# Fitting a minibinder to a helical face of an N-acetyltransferase

How does a small protein grip a surface where leucines and aromatic rings lie among lysines and glutamines? It must cover the nonpolar groups without stranding the polar ones away from water. That is the problem posed by a mostly helical site on our target, an N-acetyltransferase from Vibrionaceae.

Target sequence: MVGKNQQVSVERYDAESDYDFEPFDCGIEHLNQFLKSRMHKEADKGLLVPYLCFYLNDEGKKEVIGYFTLSSGSIEKAALTVRPRRDVSYSTVPCILLGRLAVCQSVQGQGLGKFLLGKAILQSLVSSKAIGVYAIALRAEEHNWPFYLQAGFTQSKHHDGKTFFYSLKQAEQYYKTLAKPR

Starting binder, 91 residues: DDDDDDDSSSSLKKFIKFFAGMAPYMGDYSEEFKELLSIFDDIESGSMSDEEALEKLEKLWDRLKEKYKETGDDNAALLLFIVSRLMNSLE

This is the structural model for those sequences.
Amino acid sequence: MVGKNQQVSVERYDAESDYDFEPFDCGIEHLNQFLKSRMHKEADKGLLVPYLCFYLNDEGKKEVIGYFTLSSGSIEKAALTVRPRRDVSYSTVPCILLGRLAVCQSVQGQGLGKFLLGKAILQSLVSSKAIGVYAIALRAEEHNWPFYLQAGFTQSKHHDGKTFFYSLKQAEQYYKTLAKPR
Amino acid sequence: DDDDDDDSSSSLKKFIKFFAGMAPYMGDYSEEFKELLSIFDDIESGSMSDEEALEKLEKLWDRLKEKYKETGDDNAALLLFIVSRLMNSLE
Repeated sequence: MVGKNQQVSVERYDAESDYDFEPFDCGIEHLNQFLKSRMHKEADKGLLVPYLCFYLNDEGKKEVIGYFTLSSGSIEKAALTVRPRRDVSYSTVPCILLGRLAVCQSVQGQGLGKFLLGKAILQSLVSSKAIGVYAIALRAEEHNWPFYLQAGFTQSKHHDGKTFFYSLKQAEQYYKTLAKPR
Repeated sequence: DDDDDDDSSSSLKKFIKFFAGMAPYMGDYSEEFKELLSIFDDIESGSMSDEEALEKLEKLWDRLKEKYKETGDDNAALLLFIVSRLMNSLE
């Protein structure tokens, strides 16, 4: 748990902001190295948008304890069903890809990953007001399947079963009730 | 029998129980989130009718919408999304 009287913030990566990435360790080396050494380059190239979760540490710096990335993508229409199809379509639909979601080991098991997933879904819904996007989608290894199923993602049985998606049409009621873009 | 979906009541129940785990991170909206979870628990136990729940959820939604209009805080928007999902399931 983050310390008393501290709250976490989630923001779109800002190259001008003073983040502290040094203590970040989610237990998966390529995700650690992405945040520390690759993220700024990929964001600068417009390949993805990182979102950083942090608290202000005792030195007043934004100490990052979690992150996720969103990018544009597409998925096969056939992947949007939970059952095999006899007549597979090769056409695709636009989506937002949740490419990475990582949380520091020190705060794992405390709900931060759930909070970040909620923020990713919310951001995808907001983006869908400006561009045609059918779903937020991701690929997950089997040990993570319960996490996404419990969050309300649909598992596609198309191909290897590792694609999960959350239809933004499901979220349409939220969109209508807010009435205005941010 | 159900090809592309879960039972929508069961799916929403899983969704709300899953996102209850984010409570420590809701900051200024911790009390509103606890209120939402309490209403959900009362629906599930049968101690609150759908009509009573809708009335309470509408009041909560109105308060969250006003805070969102004043602050632009994404935590308020996230709660509005969840409240809207639950209200829709009762209508």

All structures and effects on binding here are computed estimates, not measurements. Each mutant is built from and compared with the best binder so far, called the reference.

## The contact helices and the loop

Initially, the binder's first helix lays Phe18 and Phe19 against a target patch around Gly118 and Ala151. In the following loop, binder Tyr25 reaches target Val8 and Leu112. The fourth helix runs from target Phe115 toward Tyr174.

The K14R mutant is predicted to perform on par with the reference. Lysine and arginine both only graze target Gln150 from the first helix, so exchanging these flexible cations probably changes little. Lys14 stays.

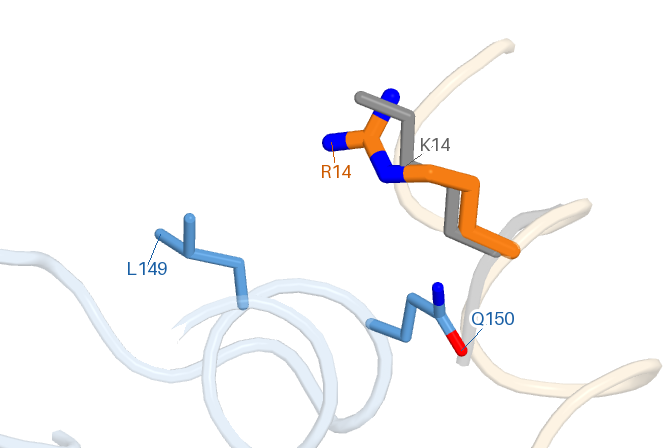
K14R, with the old side chain gray, the new one orange, and target Leu149 and Gln150 blue. Only one of the repeated predictions is pictured each time, with dashes for its possible hydrogen bonds; only those that persist from model to model count as bonds in the text.

For L78F, the computed result is a loss in binding. Leucine, on the fourth helix, rests against target Phe115 and Gly118. Phenylalanine keeps Gly118 but trades Phe115 for Leu122. Binder Phe19 gains contacts, while Ser84 loses its packing against target Tyr174. The larger, rigid ring may unsettle the helix's fit, and it is not kept.

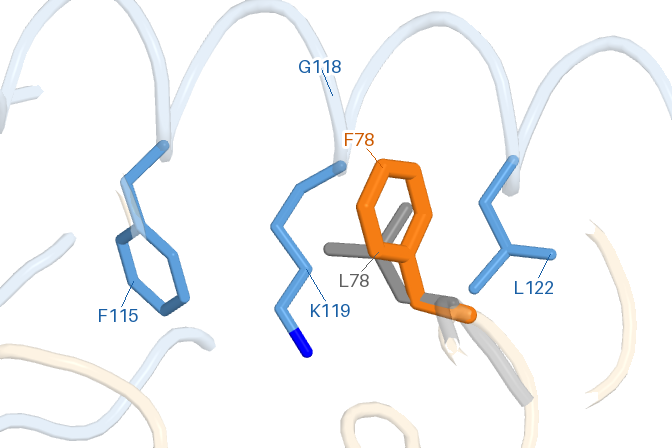
L78F beside target Phe115, Gly118, Lys119 and Leu122.

The short version for F19I, Y25R and N88Y together: much worse predicted binding. In the reference, binder Phe19 covers target Gly118 and Ala151, Tyr25 packs broadly, and Asn88 brushes target Gln173. The mutant cannot be placed reliably, so its contacts are unknown. Removing the interface rings is a plausible cause, but no single mutation can be blamed.

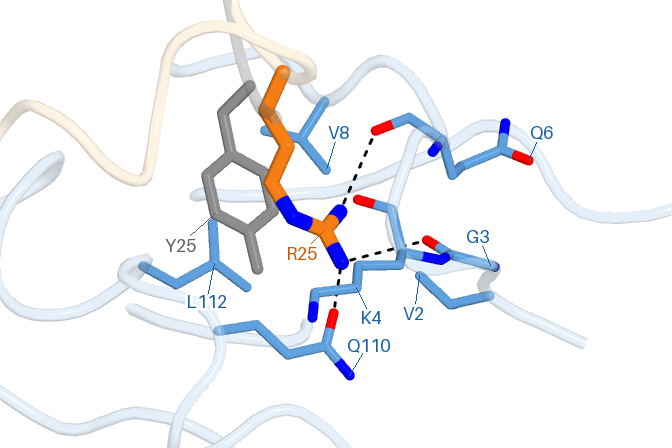
Y25R with target Gln6, Val8, Gln110 and Leu112.

## Along the target's C-terminal helix

The S84A change seems to do nothing to modelled binding. Serine, on the fourth helix, lies against target Tyr174, which alanine hardly reaches, and binder Tyr68 loses target Leu178. Alanine's preference for helices might offset the lighter contact. The reference keeps serine.

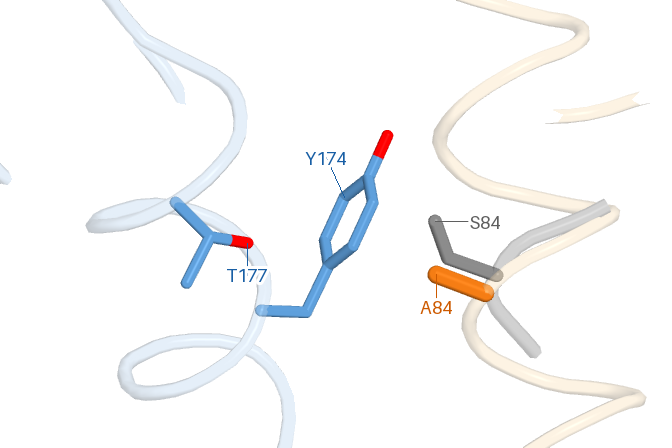
S84A near target Tyr174 and Thr177.

For E58R, N88Y and E91Q together, the model predicts improved binding. Where Asn88 only skimmed target Gln173, Tyr88 packs against target Tyr174. Binder residue 91 now lightly touches target Thr177 and Leu178, while residue 58, on the third helix, has no lasting contact before or after. Binder Trp61 and Tyr68 lose their packing. The new aromatic pairing may explain the gain, though it is not tested alone. All three mutations enter the reference.

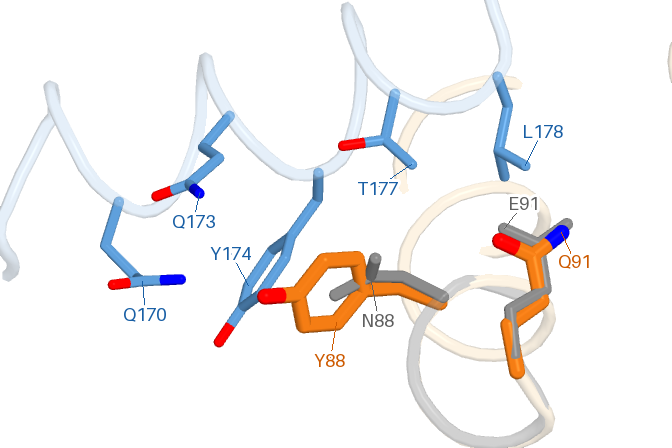
N88Y and E91Q with target Gln173, Tyr174, Thr177 and Leu178.

## The aromatic contacts and their neighbors

In predicted binding, combining K14M, F18Y and F81L is a large step backward. Met14 packs more closely on target Gln150. Tyr18 keeps most of phenylalanine's partners and hydrogen-bonds to the backbone of target Phe147, but loses Leu117. On the fourth helix, Phe81 lay against target Tyr166 and Ala171, whereas leucine merely grazes Leu125, Ala171 and Tyr175. The added hydrogen bond apparently cannot repay the lost packing, although the individual costs are unknown.

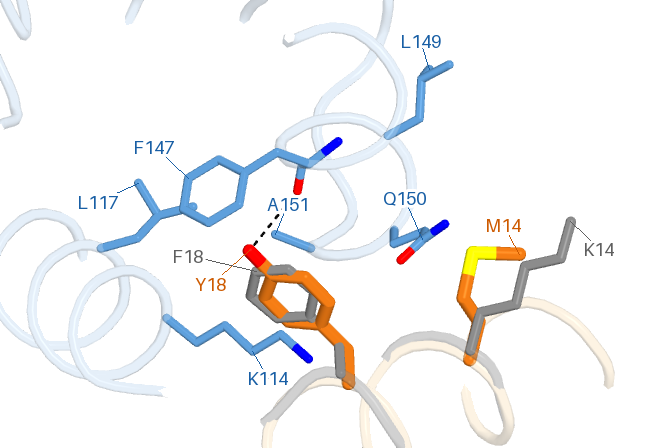
F18Y and K14M with target Lys114, Leu117, Phe147, Gln150 and Ala151.

The G21P mutant is predicted to perform worse than the reference. Glycine lightly touches target Gln110, Gly111 and Lys114, while proline settles against Lys114. Binder Phe18 and Phe19 also gain interactions with that lysine, but Phe19 leaves target Ala151. Proline lacks a backbone amide hydrogen and may distort this end of the first helix.

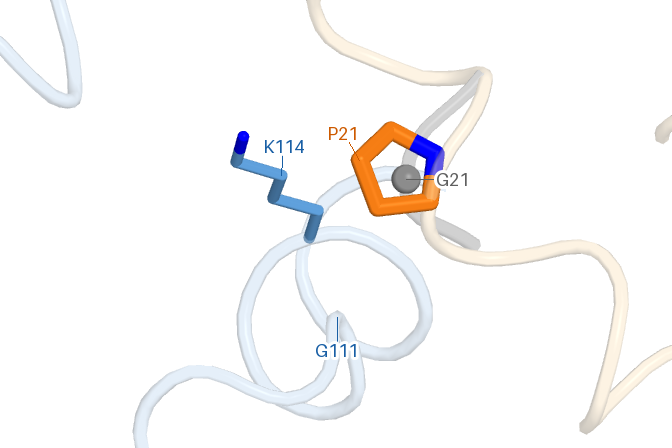
G21P beside target Gly111 and Lys114.

With K14N, F18H and K65V, the computed result is a large loss. Binder residue 14 still just brushes target Gln150, and residue 65 remains out of steady contact. His18 retains target Lys114, Phe147, Gln150 and Ala151 but, like tyrosine, loses Leu117. A more polar ring may suit this patch poorly, though the accompanying mutations could also weaken their helices.

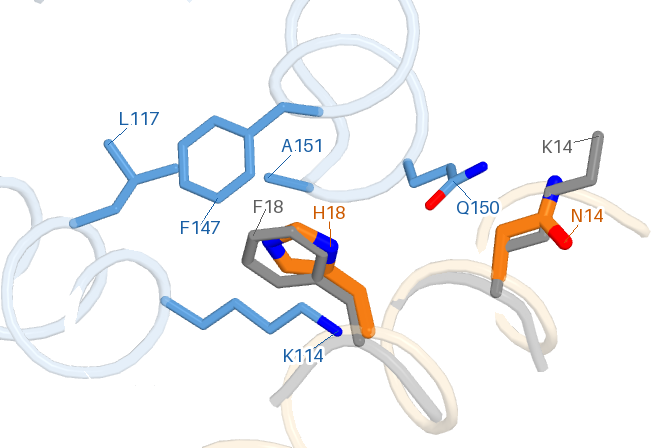
F18H and K14N with target Lys114, Leu117, Phe147, Gln150 and Ala151.

The short version for Y25S: expect much worse binding. Tyrosine spans target Val8, Gln110, Gly111, Leu112 and Phe115, and hydrogen-bonds to the Gln110 backbone. Serine retains only Phe115, from which binder Asn75 also withdraws. A hydroxyl alone seems no substitute for the ring's reach and surface.

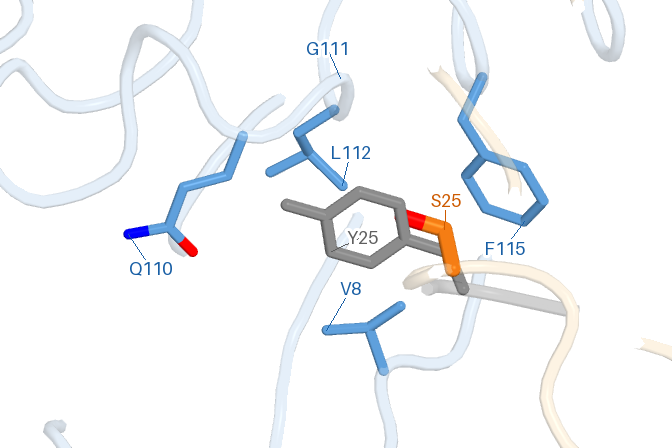
Y25S with target Val8, Gln110, Gly111, Leu112 and Phe115.

Together, L78Y, L80I and F81I seem to hurt modelled binding badly. Tyr78, like phenylalanine earlier, exchanges target Phe115 for Leu122. Ile80 presses closer to target Tyr175, while Ile81 gives up target Tyr166 and Ala171 for Leu125. The whole binder shifts, suggesting that hydrophobic side chains on this helix also need matching shapes.

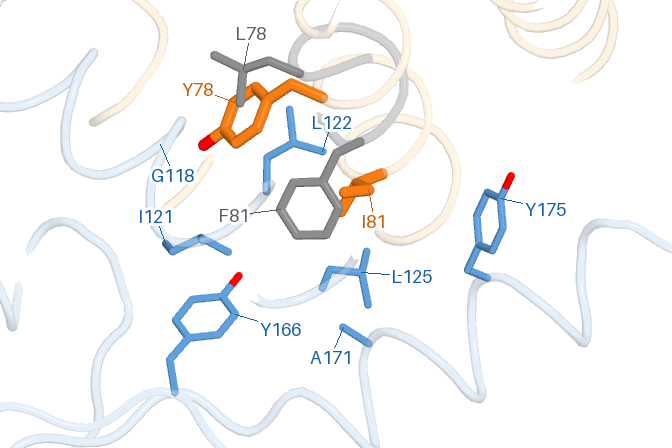
F81I and L78Y among target Gly118, Leu122, Leu125, Tyr166 and Ala171.

For Y25K, the model predicts severely impaired binding. Tyrosine's fit between target Val8 and Phe115 gives way to a complex with no dependable arrangement. Lysine is long but flexible and charged, so this result and Y25S suggest that the site prefers a broad, flat ring.

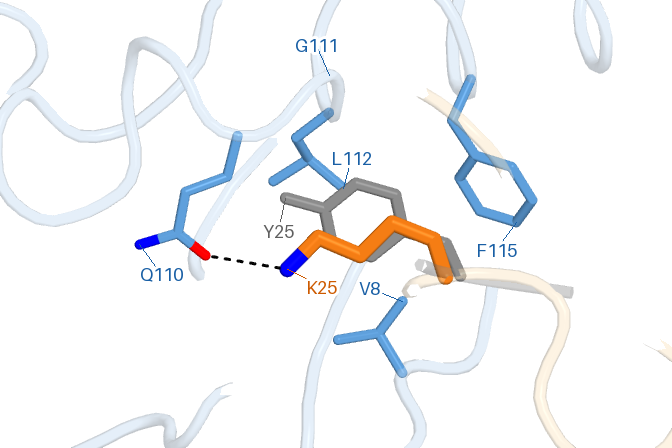
Y25K with target Val8, Gln110, Gly111, Leu112 and Phe115.

## Around target Tyr174

In predicted binding, R85V is an improvement over the reference. Both side chains pack against target Tyr174 from the fourth helix. The new contacts appear on the first helix, where binder Leu12 meets target Tyr174 and binder Phe15 meets target Tyr166. Replacing a long cation with a compact nonpolar group may let these surfaces close together. Val85 is carried forward.

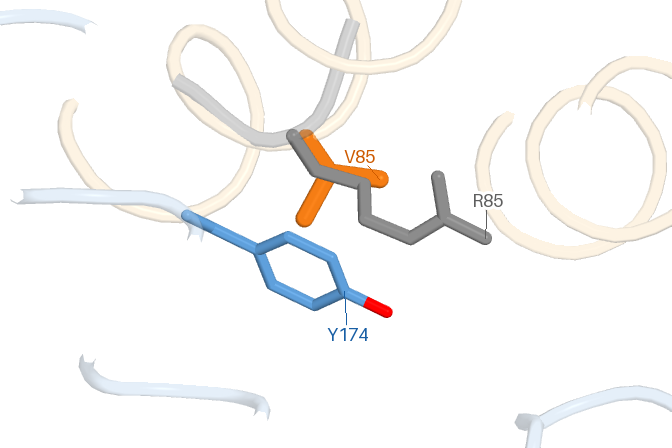
R85V beside target Tyr174.

The F81N mutant is predicted to perform far worse than this reference. Phe81 now nestles among target Ala171, Tyr174 and Tyr175, and with asparagine no convincing placement emerges. A small amide would probably leave that hydrophobic space unfilled and be costly to remove from water.

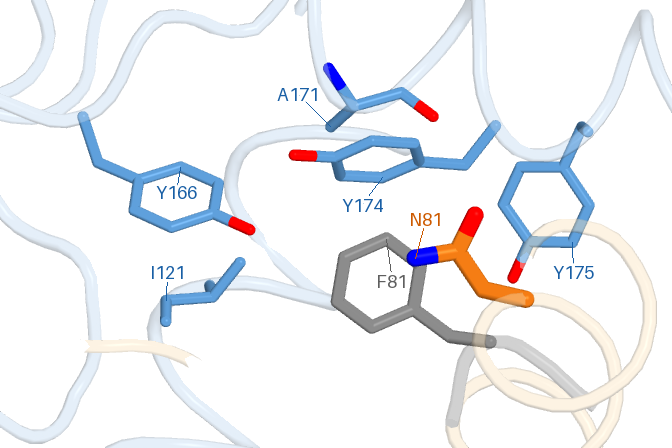
F81N laid onto the reference's pose, with target Ile121, Tyr166, Ala171, Tyr174 and Tyr175.

When S84A is tried on the current reference, the computed result is a gain. Serine here contacts target Tyr174, Tyr175 and Leu178, and alanine keeps the tyrosines. Binder Arg58 gains a hydrogen bond to the backbone of target Thr177, and binder Phe81 reaches target Ile121. Position 84 appears more enclosed than when this mutation was neutral, which may be why shedding the hydroxyl now pays. Ala84 joins the reference.

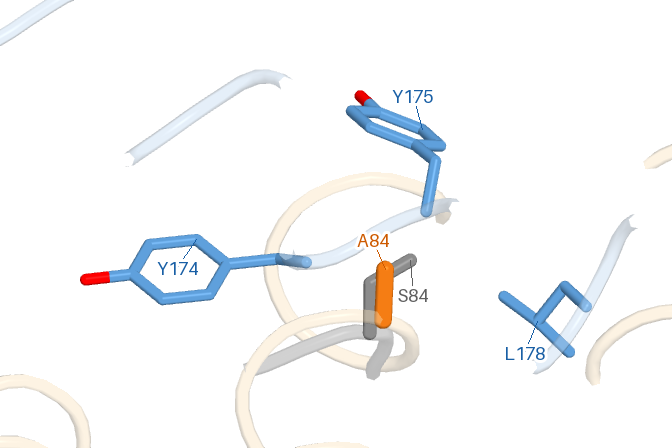
S84A with target Tyr174, Tyr175 and Leu178.

## The patch at target Leu117 and Phe147

The short version for D1S, F18G and S38A: much weaker predicted binding. Binder residue 1 loses a glancing contact with target Arg83, and residue 38 has no stable target partner either way. Gly18 forms a backbone hydrogen bond to target Lys114 but surrenders all the ring's packing. Binder Phe19 also loses target Leu117, and Arg58 its bond to target Thr177. The missing ring is the likeliest cause, though it is not isolated. The reference stands.

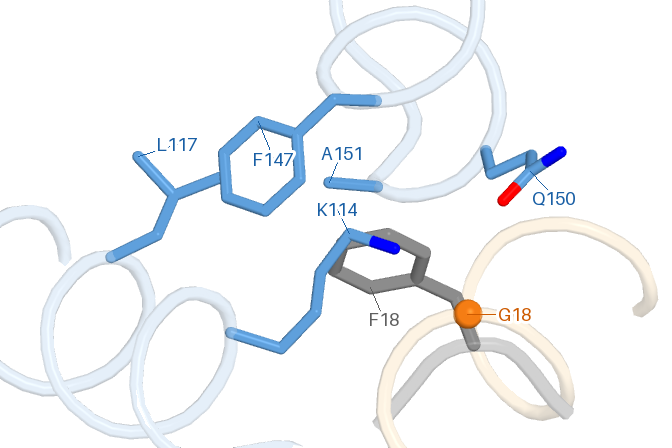
F18G with target Lys114, Leu117, Phe147, Gln150 and Ala151.

## The whole interface

The best design carries E58R, S84A, R85V, N88Y and E91Q, and is predicted to bind far better than the starting binder.

Final sequence: DDDDDDDSSSSLKKFIKFFAGMAPYMGDYSEEFKELLSIFDDIESGSMSDEEALEKLRKLWDRLKEKYKETGDDNAALLLFIVAVLMYSLQ

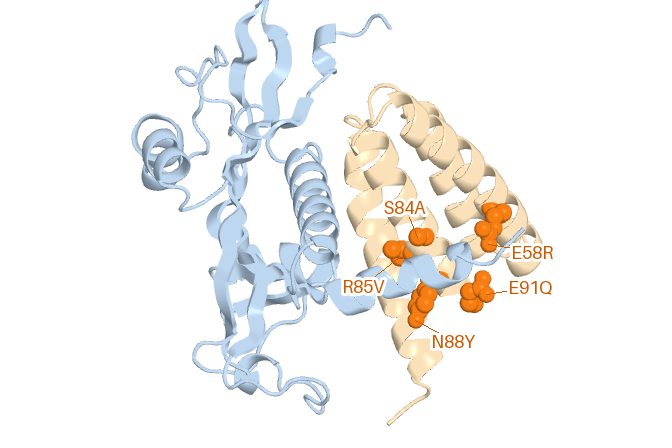
The final complex, with the target pale blue, the binder pale orange, and side chains that differ from the start as orange spheres.

The predictions favor aromatic anchors on the binder: Tyr25 between target Val8 and Phe115, Phe81 beside target Ala171 and Tyr175, and Phe18 against target Leu117 and Phe147. The case for Phe18 rests on combined mutants only. Between the anchors, they favor leucine at position 78. Facing target Tyr174, they favor small nonpolar residues at 84 and 85, with alanine's benefit depending on its surroundings, and possibly tyrosine at 88.

They argue against shrinking the anchors or making them more polar, placing a ring at 78, or putting proline at 21.